User: The target is holo-[acyl-carrier-protein] synthase from Nitrosococcus oceani, and the binder is a 65-residue minibinder.

Target sequence: MIVGIGTDIVQVSRMTALLGRYGERFPRRILTGDEFKKFSVSKQPAYFLAKRFAAKEAAAKALGTGFGSGLRPCHIGVGHTERGQPFLEWQGRANELVRILGVSRGLLSLADEKEYALAFVTLLAEREGAKPGLSLERALNSLKLSGNGNGVTD

Starting binder sequence: NKDELIKKIFEAIRKEVKKLEKQYSPEKLKELKKKQFISYKKQLESEFGGKLTEEQLEELREIFQ

Predicted complex (target, then binder):
């Protein structure tokens, strides 16, 4: 069962500009700790960030919220298998949302070229009908959590 | 049912690709689509534990043409 799908495209030059203006403060705000370690040794930091930013945006769209209601880019990580295949990791608020929605698996497809990075995210539930019929808003209300998180700033 | 789920995933991907085509020229999307086909094939084969059928591969290729 498909829980949600999201797509995002990111211009690589935007990452170059943000790195130039803010230095390491920018990637520290969007990357997980593990991702930041990989970023620090990347020979193509703008492409690294463009792919990560596209993946995180696509995942947030697939969750149905975008960034907001406490969901921040650093709550969504991108790991790679031994064969180099990307996968999503959930932390903090993202992990709560995944559990509420009944997400058991996620497909992450990443590509980049000279100007752009593009990500597709498909979130899957393991069992049909096991997921509550709750919308994300109703699920958040049932947990009595404030849904109005801090705004996302780049 | 694996094949039924893959068909629904393809329908969802096709809608997303059509949205991109309304915003970006074919020239800007050409290389991204080529790489996305390769990436999606690997993701689906890993997730569902086997190679896609020839029909499934053709459909995925058509989505990213």
């Amino acid at each position: 069962m498909i829980v949600g799908i999201g797509t995002d495209i990111v211009q690589v030059s935007r990452m170059t500009a943000l790195l130039g203006r803010y230095g390491e403060r920018f990637p520290r705000r969007i990357l997980t700790g593990d991702e930041f370690k990989k970023f620090s040794v990347s020979k193509q930091p703008a492409y690294f960030l463009a792919k990560r930013f596209a993946a995180k945006e696509a995942a947030a769209k697939a969750l149905g919220t975008g960034f907001g209601s406490g969901l921040r880019p650093c709550h969504i990580g991108v790991g790679h298998t031994e064969r180099g295949q990307p996968f999503l990791e959930w932390q903090g608020r993202a992990n709560e949302l995944v559990r509420i929605l009944g997400v058991s698996r996620g497909l992450l497809s990443l590509a980049d070229e000279k100007e752009y990075a593009l990500a597709f995210v498909t979130l899957l539930a393991e069992r049909e009908g096991a997921k509550p019929g709750l919308s994300l808003e109703r699920a958040l209300n049932s947990l009595k959590l404030s849904g109005n998180g801090n705004g996302v700033t780049d | 049912n694996k094949d039924e789920l893959i068909k629904k995933i393809f329908e969802a991907i096709r809608k997303e690709v059509k949205k991109l085509e309304k915003q970006y020229s074919p020239e800007k999307l050409k290389e991204l689509k080529k790489k996305q086909f390769i990436s999606y094939k690997k993701q689906l084969e890993s997730e569902f534990g086997g190679k896609l059928t020839e029909e499934q591969l053709e459909e995925l290729r058509e989505i990213f043409q």

The structures and effects discussed here are a prediction model's expectations, not measurements, and real binding may differ. With the starting design as the parent, what happens with L20M+Y40W+Q43G?

Reply: In the parent, L20 on helix 1 packs against the target's T7, L118 and F120. On helix 2, Y40 packs on S109 and F120 and hydrogen-bonds to T122, while Q43 lies on Q85 and L108 and hydrogen-bonds to the backbones of P86 and L108. The candidate ranks far lower, and the parent stays. The model no longer places the binder with confidence, so there are no new contacts to trust. Glycine has no side chain to replace Q43's contacts, which may contribute, but the three changes can't be separated.

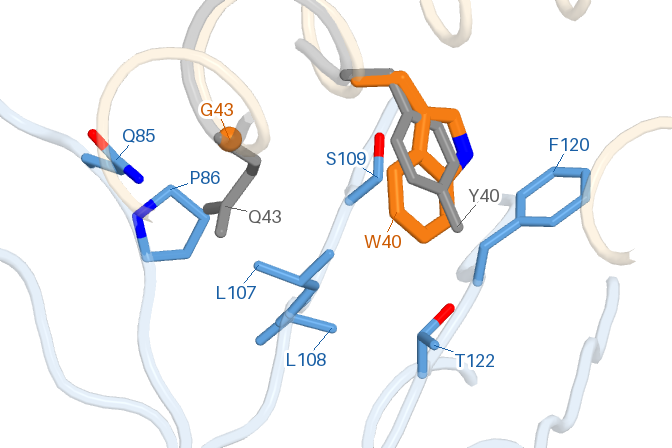
Y40W and Q43G laid onto the parent's pose, with old side chains in gray, new ones in orange and the target's Q85, P86, L107, L108, S109, F120 and T122 in blue. These views use one predicted model apiece and draw its polar contacts as dashes; the text goes by what most predictions agree on, which may be fewer bonds.

User: Take Q36M alone, in the middle of helix 2. What does Q36 do first?

Reply: Q36 does two jobs. Its side chain hydrogen-bonds to the backbones of the target's S109 and L118 and to the side chain of S109, and it also packs on S109, A111, L118 and F120. With methionine there, predicted affinity decreases sharply, so the parent is kept. M36 still packs on all four residues and adds L110, but its hydrogen bonds are gone, as are S39's bond to S109 and F64's contact with F120. The likely reason is that methionine offers grease where the target also wants a polar partner.

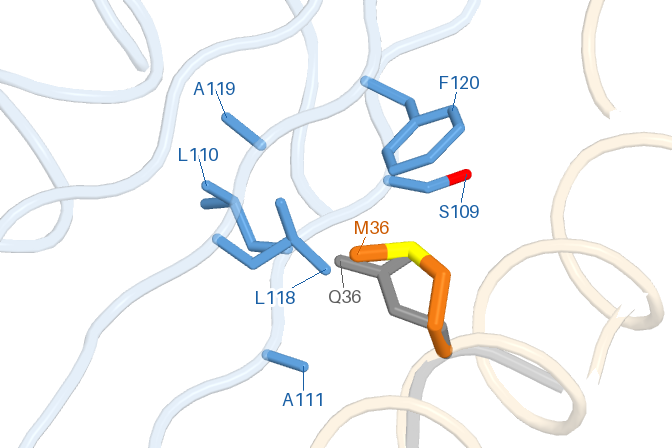
Q36M beside the target's S109, L110, A111, L118, A119 and F120.

User: And S39G, also on helix 2?

Reply: S39 hydrogen-bonds to the side chain of the target's S109 and to the backbone of L110. The calculation disfavors the glycine, by a clear margin though not a drastic one, and the parent remains. G39 hardly contacts S109, and K35 picking up some packing on A111 doesn't make up for it. Presumably the cost comes from losing the serine's polar contacts with nothing in their place.

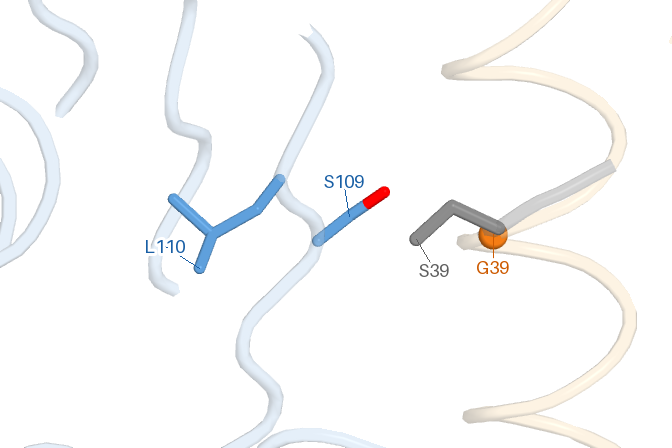
S39G beside the target's S109 and L110.

User: Back to position 36 in the same parent. Does Q36I behave differently from methionine?

Reply: The same hydrogen bonds and packing are at stake, now with a branched, nonpolar side chain. This candidate also ranks far below the parent, which carries on. I36 packs on S109, L110, A111, L118 and F120, and nearby L32 gains I9. However, the glutamine's hydrogen bonds disappear, S39 gives up its bond to S109, and E16 no longer packs on F120. As with methionine, greasy contact seems unable to pay for the lost polar ones.

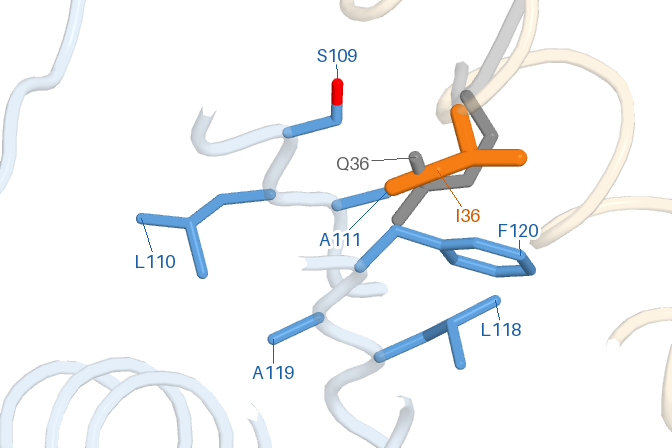
Q36I beside the target's S109, L110, A111, L118, A119 and F120.

User: What about Q36I together with two helix 1 changes, A12V+E16S+Q36I?

Reply: A12 packs on the target's I5. E16 packs on I5, T7 and F120 and hydrogen-bonds to T7, and Q36 has the role already described. Predicted affinity drops by a large amount, leaving the parent in place. The model has no pose it trusts, so the new contacts can't be read. Q36I is heavily disfavored by itself, which may be enough to explain the result; what A12V and E16S contribute is unknown.

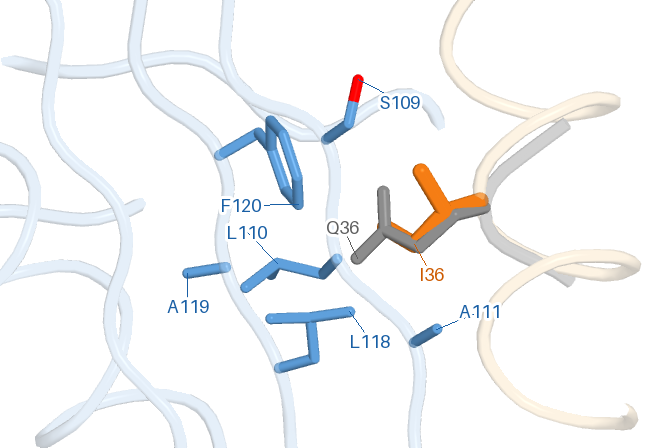
Q36I, from the triple change, beside the target's S109, L110, A111, L118, A119 and F120.

User: Now I9M+Q36V+Q43F on that parent?

Reply: I9, on helix 1, packs on the target's I2. Q36 combines hydrogen bonds with packing, and Q43 touches Q85 and L108 while bonding to the backbones of P86 and L108. The combination ranks much lower and is dropped. Again the binder's placement is too uncertain to interpret. Valine, like isoleucine and methionine, can't supply the hydrogen bonds of Q36, so that is a plausible part of the loss, though no single change can be blamed.

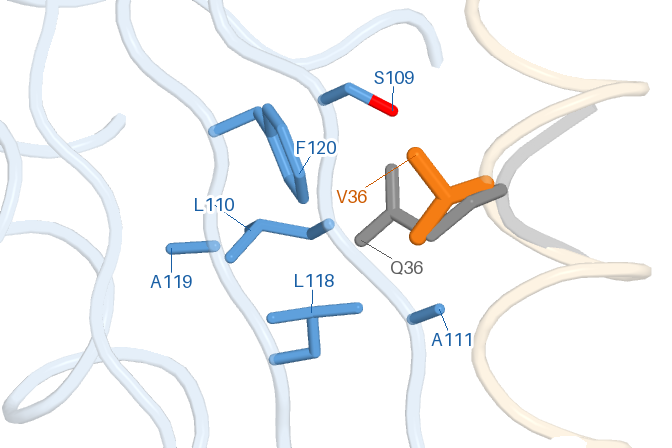
Q36V beside the target's S109, L110, A111, L118, A119 and F120.

User: Suppose helix 1 gets more hydrophobic bulk instead: K8I+I9M+L20F?

Reply: K8 only grazes the target's I2, I9 packs on I2, and L20 sits against T7, L118 and F120. The calculation strongly disfavors the candidate, and the parent is retained. Yet the contacts grow: I8 packs on I2, M9 reaches I2, L107 and T122, and F20 covers T7, I9, L118 and F120. Meanwhile E16 loses its packing on I5 and F120. The listed contacts don't really account for so large a drop, and they show that more contact is not automatically better.

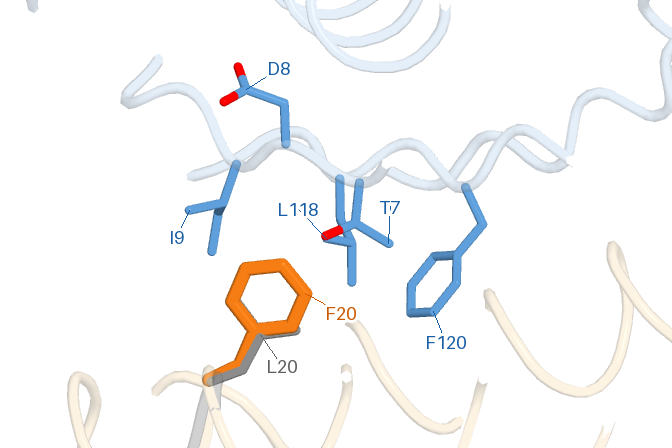
L20F, with the old binder laid onto the new pose, beside the target's T7, D8, I9, L118 and F120.

User: What if position 36 has no side chain at all, with Q36G?

Reply: That removes both the hydrogen bonds and the packing of Q36. Predicted affinity decreases greatly, so the parent keeps its glutamine. G36 makes only slight contact with S109, A111 and L118. Around it, L20 and L32 pick up I9, and L32 also meets A117, but L20 loses L118, E16 loses F120 and Y24 loses Y116. The simplest inference is that glycine leaves both of the glutamine's roles unfilled.

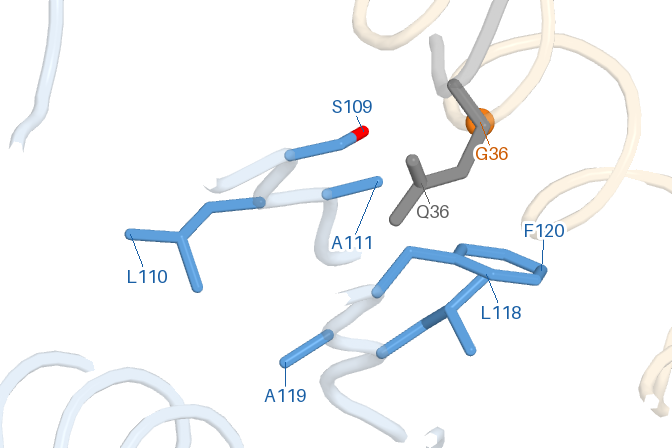
Q36G beside the target's S109, L110, A111, L118, A119 and F120.

User: How does I9K do on helix 1, where I9 meets I2?

Reply: I9 makes a purely nonpolar contact with the target's I2. With lysine in its place, the candidate ranks far lower and the parent stands. No reliable pose comes back, so it isn't known where K9 would point. A charged side chain is a poor match for a greasy neighbor such as I2, which probably explains at least part of the fall.

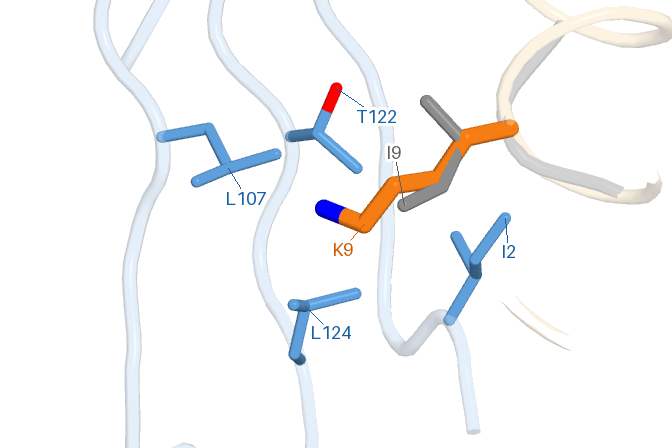
I9K laid onto the parent's pose, beside the target's I2, L107, T122 and L124.

User: And I9A+K35H+Q43Y?

Reply: I9 packs on the target's I2. K35, on helix 2, hydrogen-bonds to the backbone of D112, and Q43 contacts Q85 and L108 and bonds to the backbones of P86 and L108. The trio is heavily disfavored, and the parent doesn't change. The predicted placement is again unreliable. Alanine leaves less nonpolar surface to cover I2, which could hurt, but nothing here separates that from the changes at 35 and 43.

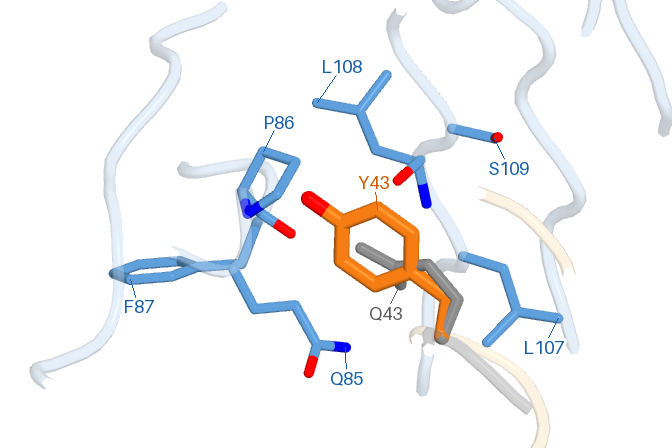
Q43Y laid onto the parent's pose, beside the target's Q85, P86, F87, L107, L108 and S109.

User: Helix 3 has one contact, F64. What does F64K do?

Reply: F64 packs on the target's F120, one aromatic ring near another. Lysine there brings a large decrease in predicted affinity, so the phenylalanine is kept. The model doesn't settle on a dependable pose for K64. Putting a charge where a nonpolar ring met F120 is the likely problem.

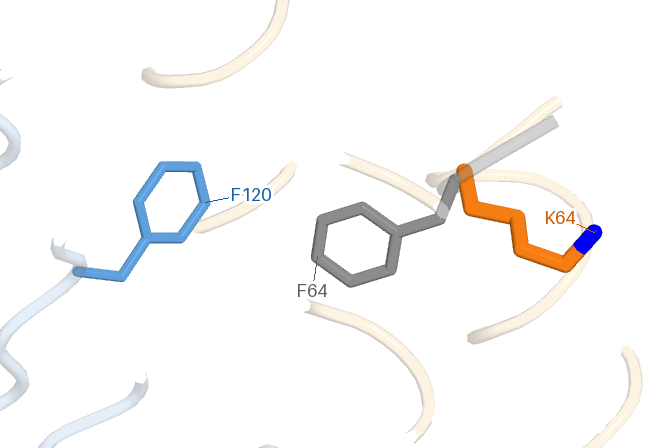
F64K beside the target's F120.

User: Now I13L+S39L+Q43L, three leucines at once?

Reply: I13, on helix 1, packs on the target's F120. S39 hydrogen-bonds to the side chain of S109 and the backbone of L110, and Q43 packs on Q85 and L108 with bonds to the backbones of P86 and L108. This candidate ranks far higher and becomes the new parent. L13 keeps F120, L39 packs on A111, and L43 packs on L107 and S109. L5 gains L124 and L20 gains I9, while L32 loses A111 and Y40 loses F120. Hydrogen bonds are given up at 39 and 43, so the gain probably reflects better nonpolar cover over this stretch of the target. Which leucine matters most is not resolved.

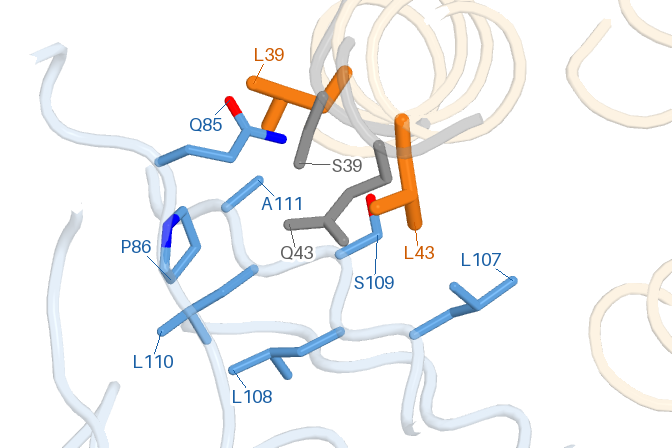
S39L and Q43L beside the target's Q85, P86, L107, L108, S109, L110 and A111.

User: Starting from that leucine-bearing parent, what does L13I+Q36M+E47S do?

Reply: L13 packs on the target's F120, and Q36 still has its hydrogen bonds and packing. E47, toward the end of helix 2, packs on R105 and L107 and forms a salt bridge with R105. Predicted affinity falls a long way, and the parent with three leucines stays. There is no trustworthy pose to compare. Serine can't keep the charge pairing with R105, and Q36M is costly alone in the earlier parent, so either could contribute; the shares are unknown.

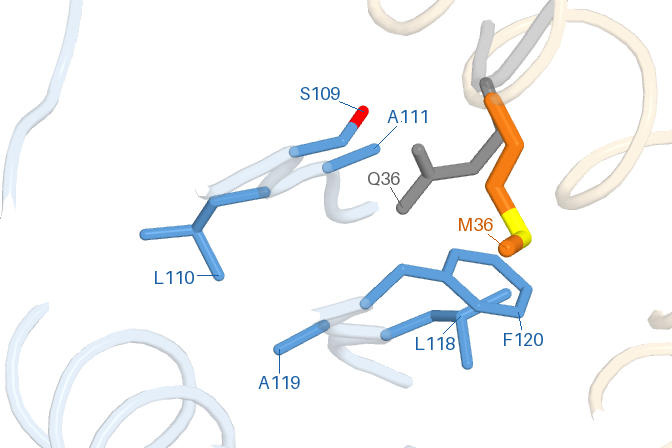
Q36M laid onto the parent's pose, beside the target's S109, L110, A111, L118, A119 and F120.

User: And V17A+K28T+Q36G?

Reply: V17, on helix 1, packs on the target's F120. K28, at the start of helix 2, forms a salt bridge with E115 and packs on Y116, and Q36 is as before. The calculation disfavors the set by a wide margin, so nothing is carried forward. The pose is too uncertain to give new contacts. Q36G has already proved costly alone in the earlier parent, and threonine would remove the positive charge facing E115, but the individual effects can't be split.

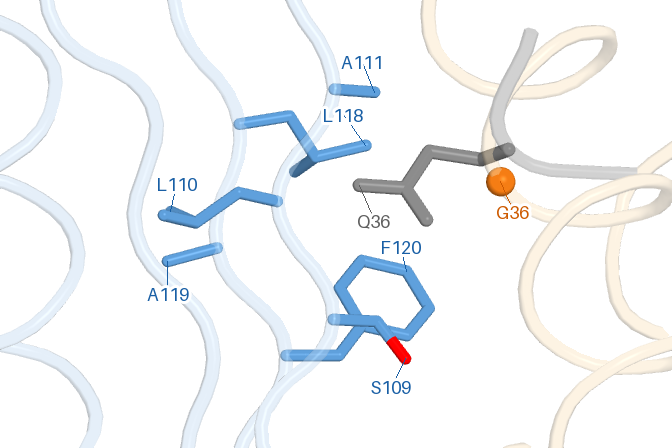
Q36G, from the triple change, beside the target's S109, L110, A111, L118, A119 and F120.

User: Would a nonpolar replacement be tolerated on helix 3, as in F64M?

Reply: F64 packs on F120, and methionine could in principle do so too. Even so, the candidate ranks far below the parent, which is unchanged. M64 does keep the contact with F120, but E16 loses its own packing there. Since lysine and methionine both fare badly, an aromatic ring may be what suits F120, though the contacts alone hardly explain so large a drop.

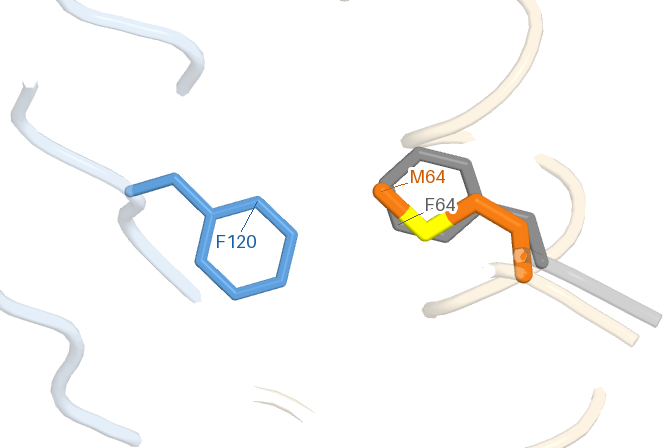
F64M beside the target's F120.

User: What about Y40Q on helix 2?

Reply: In this parent, Y40 packs on the target's S109 and hydrogen-bonds to T122. The glutamine is favored: predicted affinity increases by a clear step, and Y40Q joins the parent. Q40 hydrogen-bonds to the side chain of S109, and the T122 bond goes. L13 gains I5, and L32 and K35 gain A111, while L5 loses L124, L20 loses F120 and L32 loses Y116. One plausible reading is that a smaller polar side chain suits S109 better than the bulky ring.

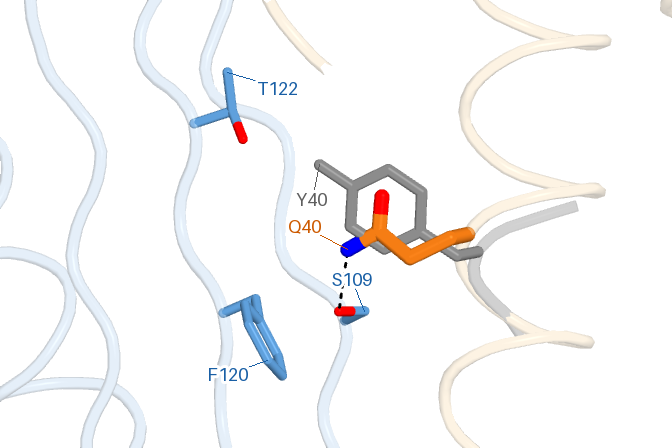
Y40Q beside the target's S109, F120 and T122.

User: With Q40 now in the parent, how does L20H+Y24F+L39F fare?

Reply: L20 packs on the target's T7, I9 and L118. Y24, in the loop after helix 1, packs on I9 and Y116, and L39 packs on S109, L110 and A111. The candidate ranks far lower, so the parent keeps all three residues. No confident placement remains to show new contacts. Histidine is more polar than leucine and so a poorer match for I9 and L118, but its effect isn't isolated from the other two.

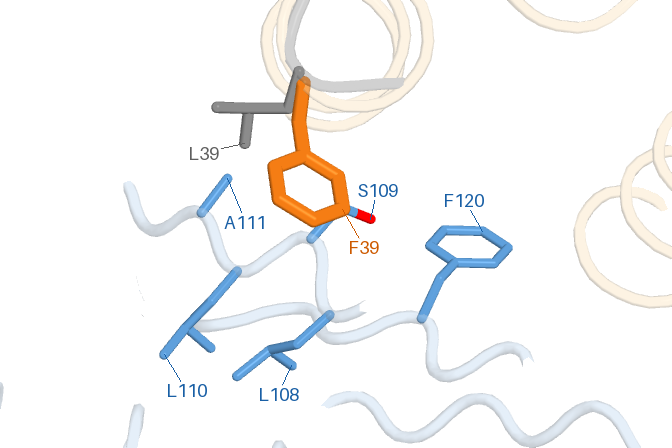
L39F laid onto the parent's pose, beside the target's L108, S109, L110, A111 and F120.

User: Which design is best overall, then?

Reply: It is the parent carrying I13L, S39L, Y40Q and Q43L, which ranks far higher than the starting design and has a confidently predicted interface.

Final binder sequence: NKDELIKKIFEALRKEVKKLEKQYSPEKLKELKKKQFILQKKLLESEFGGKLTEEQLEELREIFQ

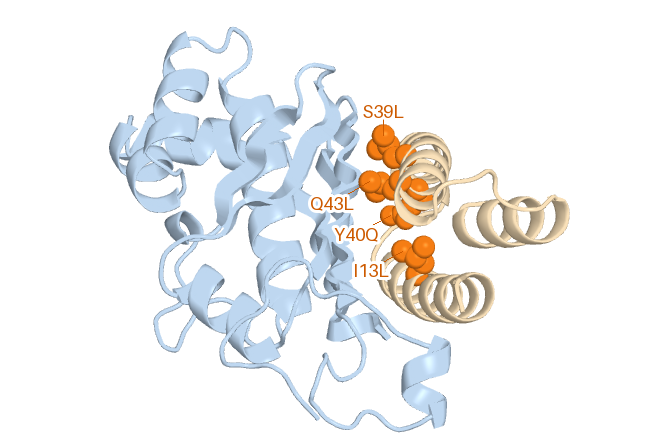
The whole complex, with the target in pale blue, the binder in pale orange and the side chains that differ from the start as orange spheres.

User: So what does this target want from a binder?

Reply: The predictions favor a mostly nonpolar face with a few well-placed polar groups. On helix 1, L5, I9, A12, L13, V17 and L20 cover the target's M1, I2, I5, I9, L118 and F120, among others. Position 9 should stay nonpolar, since lysine alone is costly there. Every change tried at 20 comes with others and ranks lower, so keeping leucine is the cautious choice.

On helix 2, Q36 is the clearest lesson. Methionine, isoleucine and glycine each lose badly alone, and valine does no better in a combination. The position wants a side chain that can both pack and hydrogen-bond, as glutamine does with S109 and L118.

Positions 39 and 43 do well as leucine, but only as part of a set with I13L, so the credit is shared. Glycine at 39 is unfavorable alone. Glycine, phenylalanine and tyrosine at 43, and phenylalanine at 39, appear only in losing combinations. At 40, glutamine is favored over tyrosine.

Charges are best matched to their partners: K28 with E115, and E47 with R105. Those pairings are reasonable to keep, though their loss is tested only alongside other changes. On helix 3, F64 should remain phenylalanine against F120, as both lysine and methionine are costly alone.

What to avoid is a charge facing the greasy patches, a nonpolar stand-in for Q36, and bulk added simply to gain contacts.